# Reshaping a nanobody's interface with a DUF4258 protein

The target is a DUF4258 domain-containing protein from Chroococcales.

Target sequence: MKEVRFSEHSRIKLNLLSARGIFITPEFILETVQFPDKIEISEDNKRIAQKKFNDNLVIRVVYREFSAFFLIITLYPGRISRYEQDTL

Starting nanobody, numbered sequentially along the chain: QVQLVESGGGSVQPGGSLRLSCVVSGYTLSLLDMGWFRQVPGKGLEWVSGIITDVSITYYADSVKGRFTISQDNAKNTVYLQMNSLKPEDTAMYYCAAGLLPGIYPGDYDYWGKGTQVTVSS

Structure prediction before any mutation:
Amino acid sequence: MKEVRFSEHSRIKLNLLSARGIFITPEFILETVQFPDKIEISEDNKRIAQKKFNDNLVIRVVYREFSAFFLIITLYPGRISRYEQDTL
Amino acid sequence: QVQLVESGGGSVQPGGSLRLSCVVSGYTLSLLDMGWFRQVPGKGLEWVSGIITDVSITYYADSVKGRFTISQDNAKNTVYLQMNSLKPEDTAMYYCAAGLLPGIYPGDYDYWGKGTQVTVSS
């Protein structure tokens, strides 16, 4: 299992979210990267992994994969209605 | 303490353009998700556009899509709303808003500017 490293930006965001009552554990972030509900490939070889967090929110994790570790670049919550496809 | 200051409002004729600015102080812009709302007197706030600043993902209300562009300048800690092809129905007080849960409802945002007036009339 690859090591997960957090950028300074992502650590700051986790603290801010916690102050607003959104508590995202490092374990949940690892689960999101390893077993996402959805994954998208973004620019600059970044990936966005998405996983349902609770009845109202998903968490989207932006990361890069390196040979020895995953680097968590940033993360943000989202309302489920925004990040689920409505076409079907 | 987060503060948002809008500017760039004014009066223009239909078909004209304006660029609104929202300067963020007390916080790094890339740590906040930003939105623009507008309000006509006597009506509720209408969501216009939003941006997830750390990945530059943008969203628009259908009524402004193709005419308005939201963007950011992290060096200036500023978000912009470029408004083109303006119509009389775009006349409103425009507010920028910031939060950690991006959405289309005013309650999704924690910090608000005082607004800047946009008037589109002959």
């Amino acid at each position: 299992m690859k090591e997960v490293r957090f950028s300074e930006h992502s650590r700051i965001k986790l603290n801010l979210l916690s102050a607003r009552g959104i508590f995202i554990t490092p374990e949940f972030i690892l689960e999101t990267v390893q077993f996402p509900d959805k994954i998208e490939i973004s620019e600059d070889n970044k990936r966005i992994a998405q996983k349902k967090f609770n009845d109202n929110l998903v968490i989207r994790v932006v990361y890069r994969e390196f040979s020895a570790f995953f680097l968590i670049i940033t993360l943000y919550p989202g309302r489920i209605s925004r990040y689920e496809q409505d076409t079907l | 303490q987060v503060q948002l200051v809008e500017s760039g409002g004014g009066s223009v004729q239909p078909g004209g353009s304006l660029r609104l600015s929202c300067v963020v102080s007390g916080y790094t812009l890339s740590l906040l998700d930003m939105g623009w709302f507008r309000q006509v007197p006597g009506k509720g706030l209408e969501w216009v556009s939003g941006i997830i600043t750390d990945v530059s993902i943008t969203y628009y209300a259908d009524s402004v899509k193709g005419r308005f562009t939201i963007s950011q300048d992290n060096a200036k800690n500023t978000v912009y709303l470029q408004m083109n092809s303006l119509k009389p129905e775009d006349t409103a007080m425009y507010y920028c808003a910031a939060g950690l849960l991006p959405g289309i409802y005013p309650g999704d945002y924690d910090y608000w500017g005082k607004g800047t007036q946009v008037t589109v009339s002959s």

All structures and outcomes here are model predictions, untested by experiment.

## CDR1 and CDR3

In the first step, L100R/D108L makes predicted binding weaker. The substitutions add a positive charge to the binder's CDR3 and remove a negative one. Neither design can be placed reliably on the target, so contacts cannot explain the result. The starting nanobody remains the incumbent, the best design so far and the base for the next step.

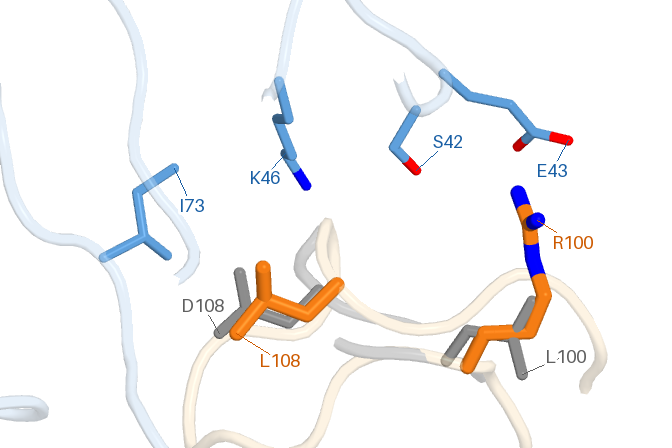
L100R/D108L near target S42, E43, K46 and I73, with the old binder laid onto the new pose, old side chains gray, new ones orange and target residues blue. These views use one predicted model apiece and draw its polar contacts as dashes; the description keeps to bonds found in a majority of the models.

If the binder acquires D33E/P102S, the complex is predicted to be far more stable. A well-defined pose appears, in which binder E33, one methylene longer than aspartate, forms a salt bridge with target K13. Binder S102 rests against target Y76 and Y83, hydrogen-bonds to Y83, and makes backbone-to-backbone hydrogen bonds with target P77 and R79. Proline lacks a backbone NH, so serine may enable this pairing, though either substitution could drive the gain. Both are carried forward.

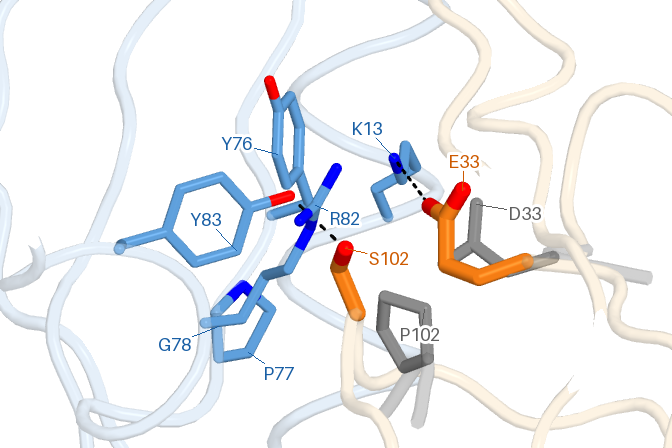
D33E/P102S with target K13, Y76, P77, G78, R82 and Y83.

The model places L31N/Y105F below the incumbent. At binder position 31, asparagine gains a hydrogen bond to target H9 and still touches L16, but gives up leucine's contact with target I12. Binder F105 stays against target R79 but loses the hydrogen bond tyrosine makes to target S81. Either loss may outweigh the new bond.

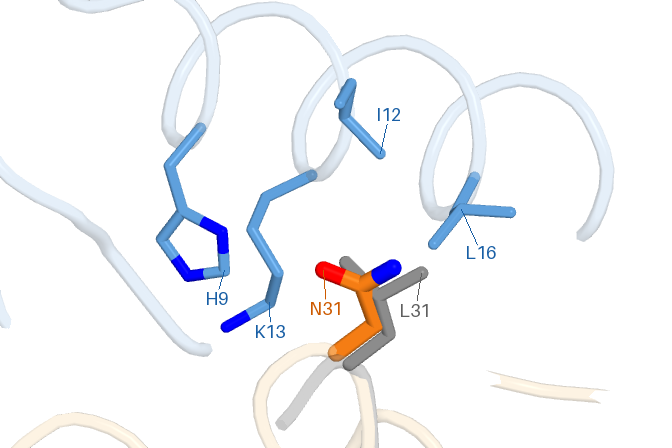
L31N with target H9, I12, K13 and L16.

The D108A/D110H variant's predicted affinity sinks far below the incumbent's. Binder D108 and D110 form salt bridges with target R79 and R20, respectively. With both acids gone, the model finds no dependable binding mode, which suggests that at least one of these charge pairs helps anchor CDR3.

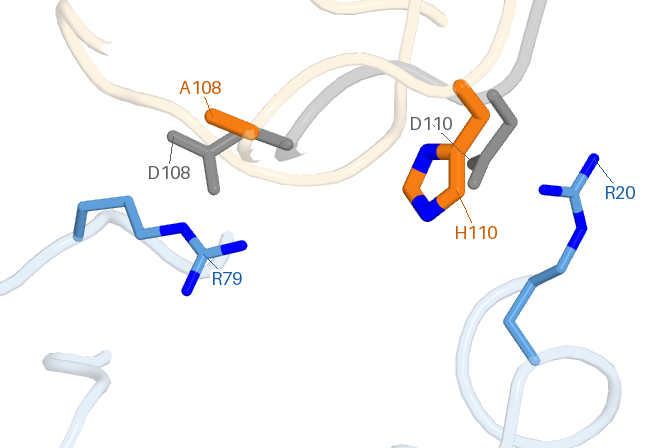
D108A/D110H with target R20 and R79.

Computed affinity following S30R/L100S turns out much lower. Binder S30 only grazes target H9, whereas L100 lies against target L16, L17 and R20. The variant's placement is uncertain. Serine may be too small to cover that helical patch, and an added arginine may be unwelcome on a basic surface, but this step cannot separate the two.

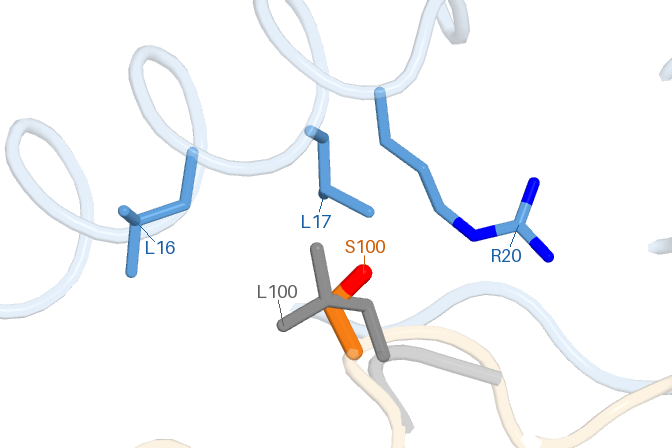
L100S with target L16, L17 and R20, the variant laid onto the earlier design's pose.

## CDR2 and CDR3

The Y59D/S102F variant is expected to bind far less avidly than the incumbent. Binder D59 gains a salt bridge with target R82 but loses tyrosine's contacts with target Y83. Binder F102 still touches target Y76, without serine's hydrogen bonds to P77, R79 and Y83. Other contacts come and go around the site. A plausible reading is that the bulky ring keeps the two backbones from pairing.

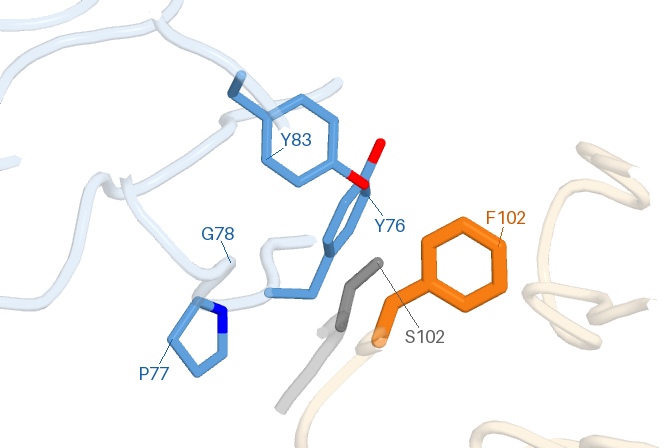
S102F with target Y76, P77, G78 and Y83.

I52V/L100E weakens modelled binding. Binder V52 touches target Y76 as isoleucine does. Binder E100 forms a salt bridge with target R20 but leaves target L16 and L17, while binder Y105 loses its packing against target R79. The new charge pair apparently does not repay the lost nonpolar contact.

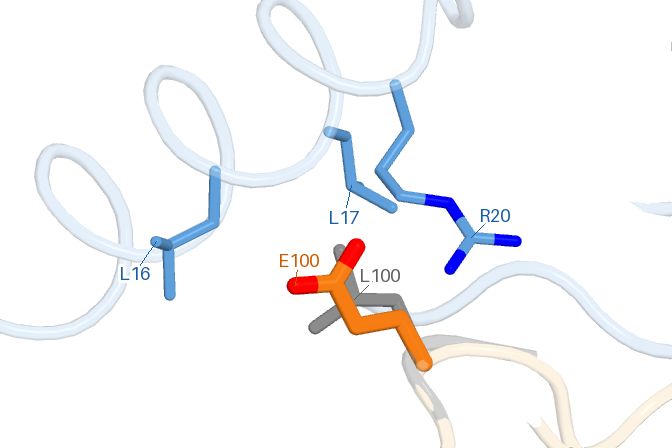
L100E with target L16, L17 and R20.

With S102V/D110N, the complex is predicted to be much less stable, and its geometry becomes uncertain. Valine replaces the serine that hydrogen-bonds to target P77, R79 and Y83 with a branched, nonpolar residue. Asparagine keeps roughly aspartate's shape but cannot form its salt bridge with target R20. Either change could be responsible.

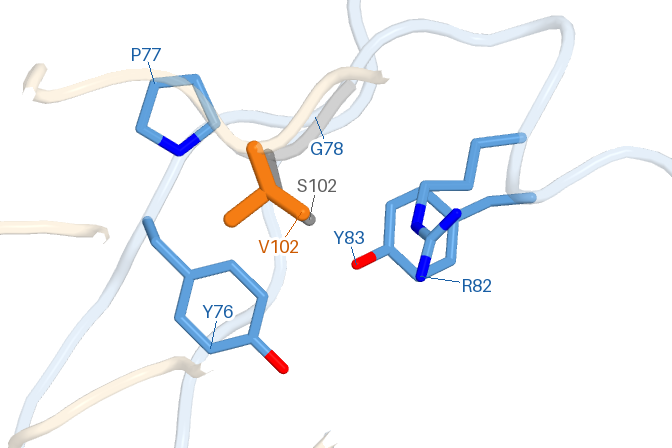
S102V with target Y76, P77, G78, R82 and Y83.

The calculation ranks G107H/D108E below the incumbent. Binder G107 only brushes target R20, and histidine finds no lasting partner. Binder E108 preserves the salt bridge with target R79. The larger changes lie elsewhere: binder E33 loses its salt bridge with target K13, and S102 its packing against target Y76 and Y83. Replacing a flexible glycine or lengthening the acid may disturb how the loop sits.

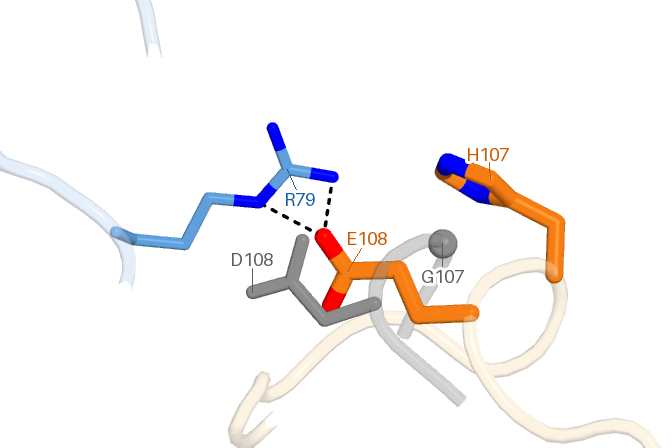
G107H/D108E with target R79.

The G50A/L100Y variant's predicted affinity rises above the incumbent's, and both substitutions are kept. Binder A50 lightly touches target R82, where glycine has no steady contact. Binder Y100 covers target L16 and R20 but no longer L17. Binder L101 and D108 also lose packing against target L57 and R79, respectively, so the contacts do not readily explain the gain. An aromatic ring may suit a patch that combines leucine with arginine's flat guanidinium group.

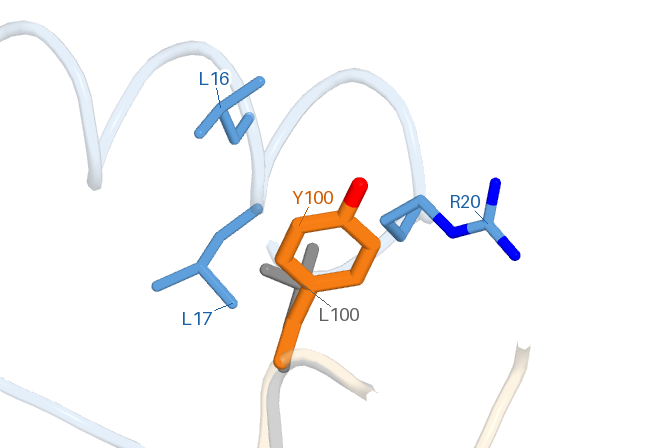
L100Y with target L16, L17 and R20.

## CDR2 and the surrounding loops

Modelled affinity after I52E/D54Y comes out much higher, making this variant the incumbent. Binder I52 simply rests against target Y76. Glutamate keeps that contact, reaches target Y83, hydrogen-bonds to both tyrosines and forms a salt bridge with target R60.

At binder position 54, tyrosine gives up aspartate's salt bridge with target K13 and its hydrogen bonds to H9 and T74, and lies across target H9, I73 and T74. Binder S30 gains hydrogen bonds to target H9, and binder L31 reaches target K13, while binder W47 and Y59 leave target R82 and Y83, respectively. Together, the substitutions seem to put an acid among good hydrogen-bond donors and a ring where there is surface to cover.

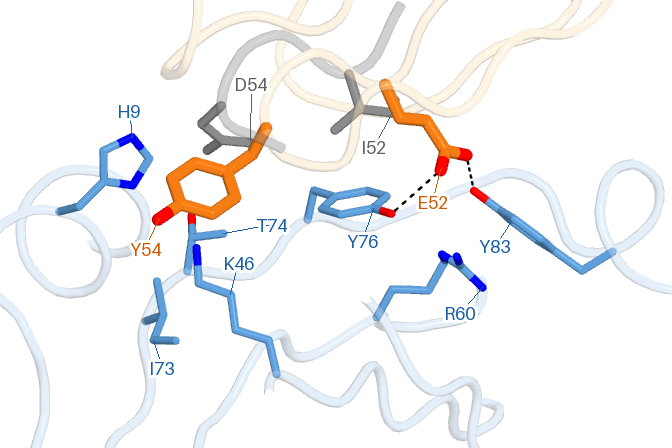
I52E/D54Y with target H9, R60, I73, T74, Y76 and Y83.

The V55E/D108N variant is predicted to bind much less avidly than the incumbent, and it has no reliable pose. Glutamate puts a charge where valine meets the hydrophobic target I48, and asparagine removes the charge that pairs with target R79. Both are plausible mismatches.

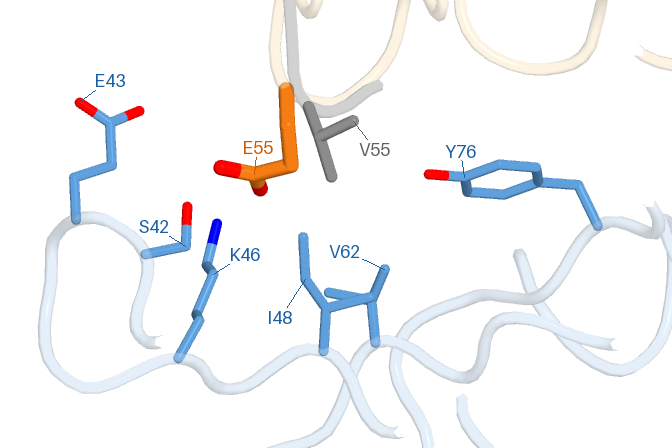
V55E with target E43, K46, I48, V62 and Y76, the variant laid onto the earlier design's pose.

Y59G/D108L makes computed binding far weaker. Glycine removes the ring that leans on target R82 and only skims target L88. Binder L108 still touches target R79 but cannot form a salt bridge. The binder shifts, and its E52 loses the salt bridge with target R60 and the hydrogen bond to Y76. New contacts, such as binder I57 against target I48, apparently do not compensate.

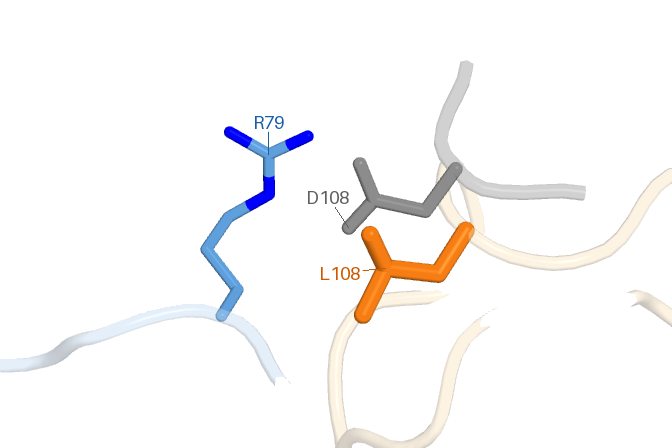
D108L with target R79.

If the binder takes on L31N/E52I, the modelled complex is far less stable. Binder N31 again hydrogen-bonds to target H9 and touches L16, but loses leucine's packing against H9, I12 and K13. Binder I52 retains only packing against target Y76, so glutamate's polar network disappears. Binder W47 and Y59 regain their earlier contacts without rescuing the design. The result fits an important role for E52, although L31N has already appeared in a losing pair.

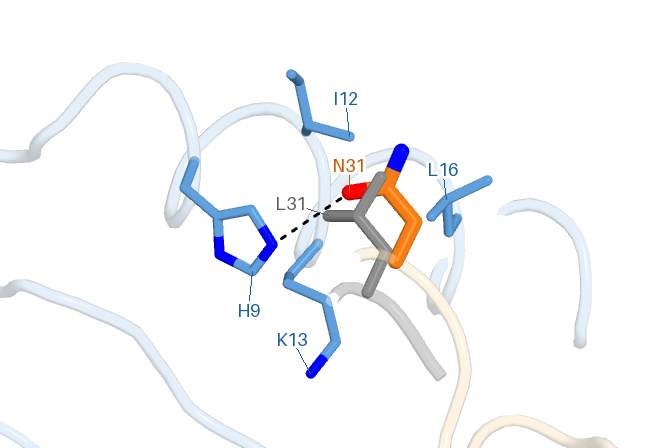
L31N with target H9, I12, K13 and L16.

The prediction puts Y54D/Y59R far below the incumbent. Binder D54 recovers its polar bonds with target H9, K13 and T74 but lacks the ring's packing against H9 and I73. Binder R59 still touches target R82, yet brings a positive charge close to both that residue and target R60, probably causing repulsion. Hydrogen bonds from binder S30 to target H9 and from binder G103 to target R82 also vanish.

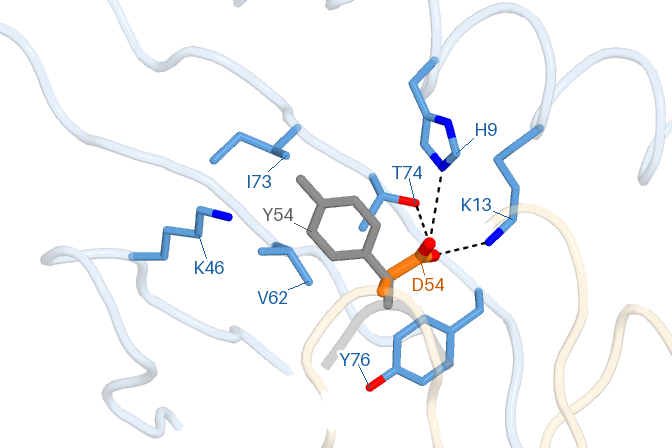
Y54D with target H9, K13, I73, T74 and Y76.

The V55I/D110P variant's expected affinity falls below the incumbent's. Binder I55 extends valine's contact with target I48 to V62 and Y76. Binder P110 stays against target R20 but loses the salt bridge. That loss, or proline's restriction of the backbone, may outweigh the wider packing.

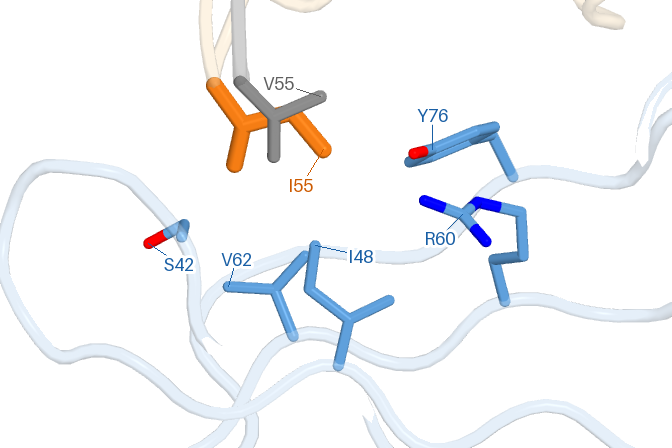
V55I with target S42, I48, R60, V62 and Y76.

## The whole interface

The best design carries D33E/G50A/I52E/D54Y/L100Y/P102S. It is predicted to bind far better than the starting nanobody, and its interface is modelled with confidence.

Final sequence: QVQLVESGGGSVQPGGSLRLSCVVSGYTLSLLEMGWFRQVPGKGLEWVSAIETYVSITYYADSVKGRFTISQDNAKNTVYLQMNSLKPEDTAMYYCAAGYLSGIYPGDYDYWGKGTQVTVSS

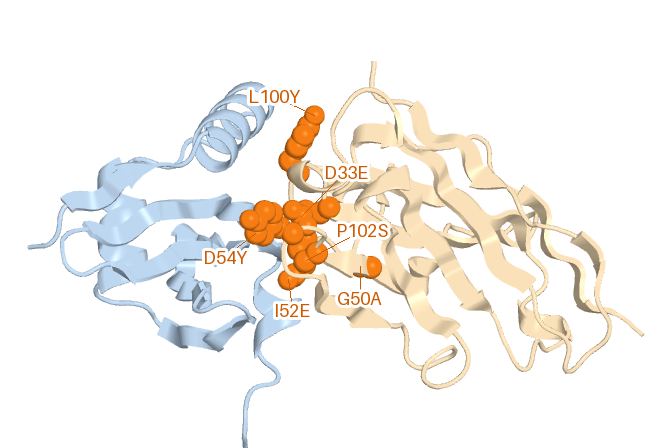
The final complex, with the target pale blue, the binder pale orange and side chains that differ from the start as orange spheres.

Because substitutions come in pairs, preferences at single positions are inferences. The predictions favor acids facing the target's basic residues: binder E33, E52, D108 and D110 pair with target K13, R60, R79 and R20, respectively, and E52 also bonds to target Y76 and Y83. At binder position 102, they favor a small, polar serine that lets CDR3 pair with the target's backbone.

Around these polar anchors, they favor nonpolar or aromatic side chains: binder L31 and Y100 along the target helix bearing L16, Y54 over target H9, I73 and T74, V55 against target I48, and Y59 against target R82.

They argue against neutralizing binder positions 108 or 110, placing a larger hydrophobic residue at 102, adding positive charge at 59, and trading the packing at 31, 54, 55 or 100 for a small polar or acidic side chain, even one that makes a new hydrogen bond or salt bridge.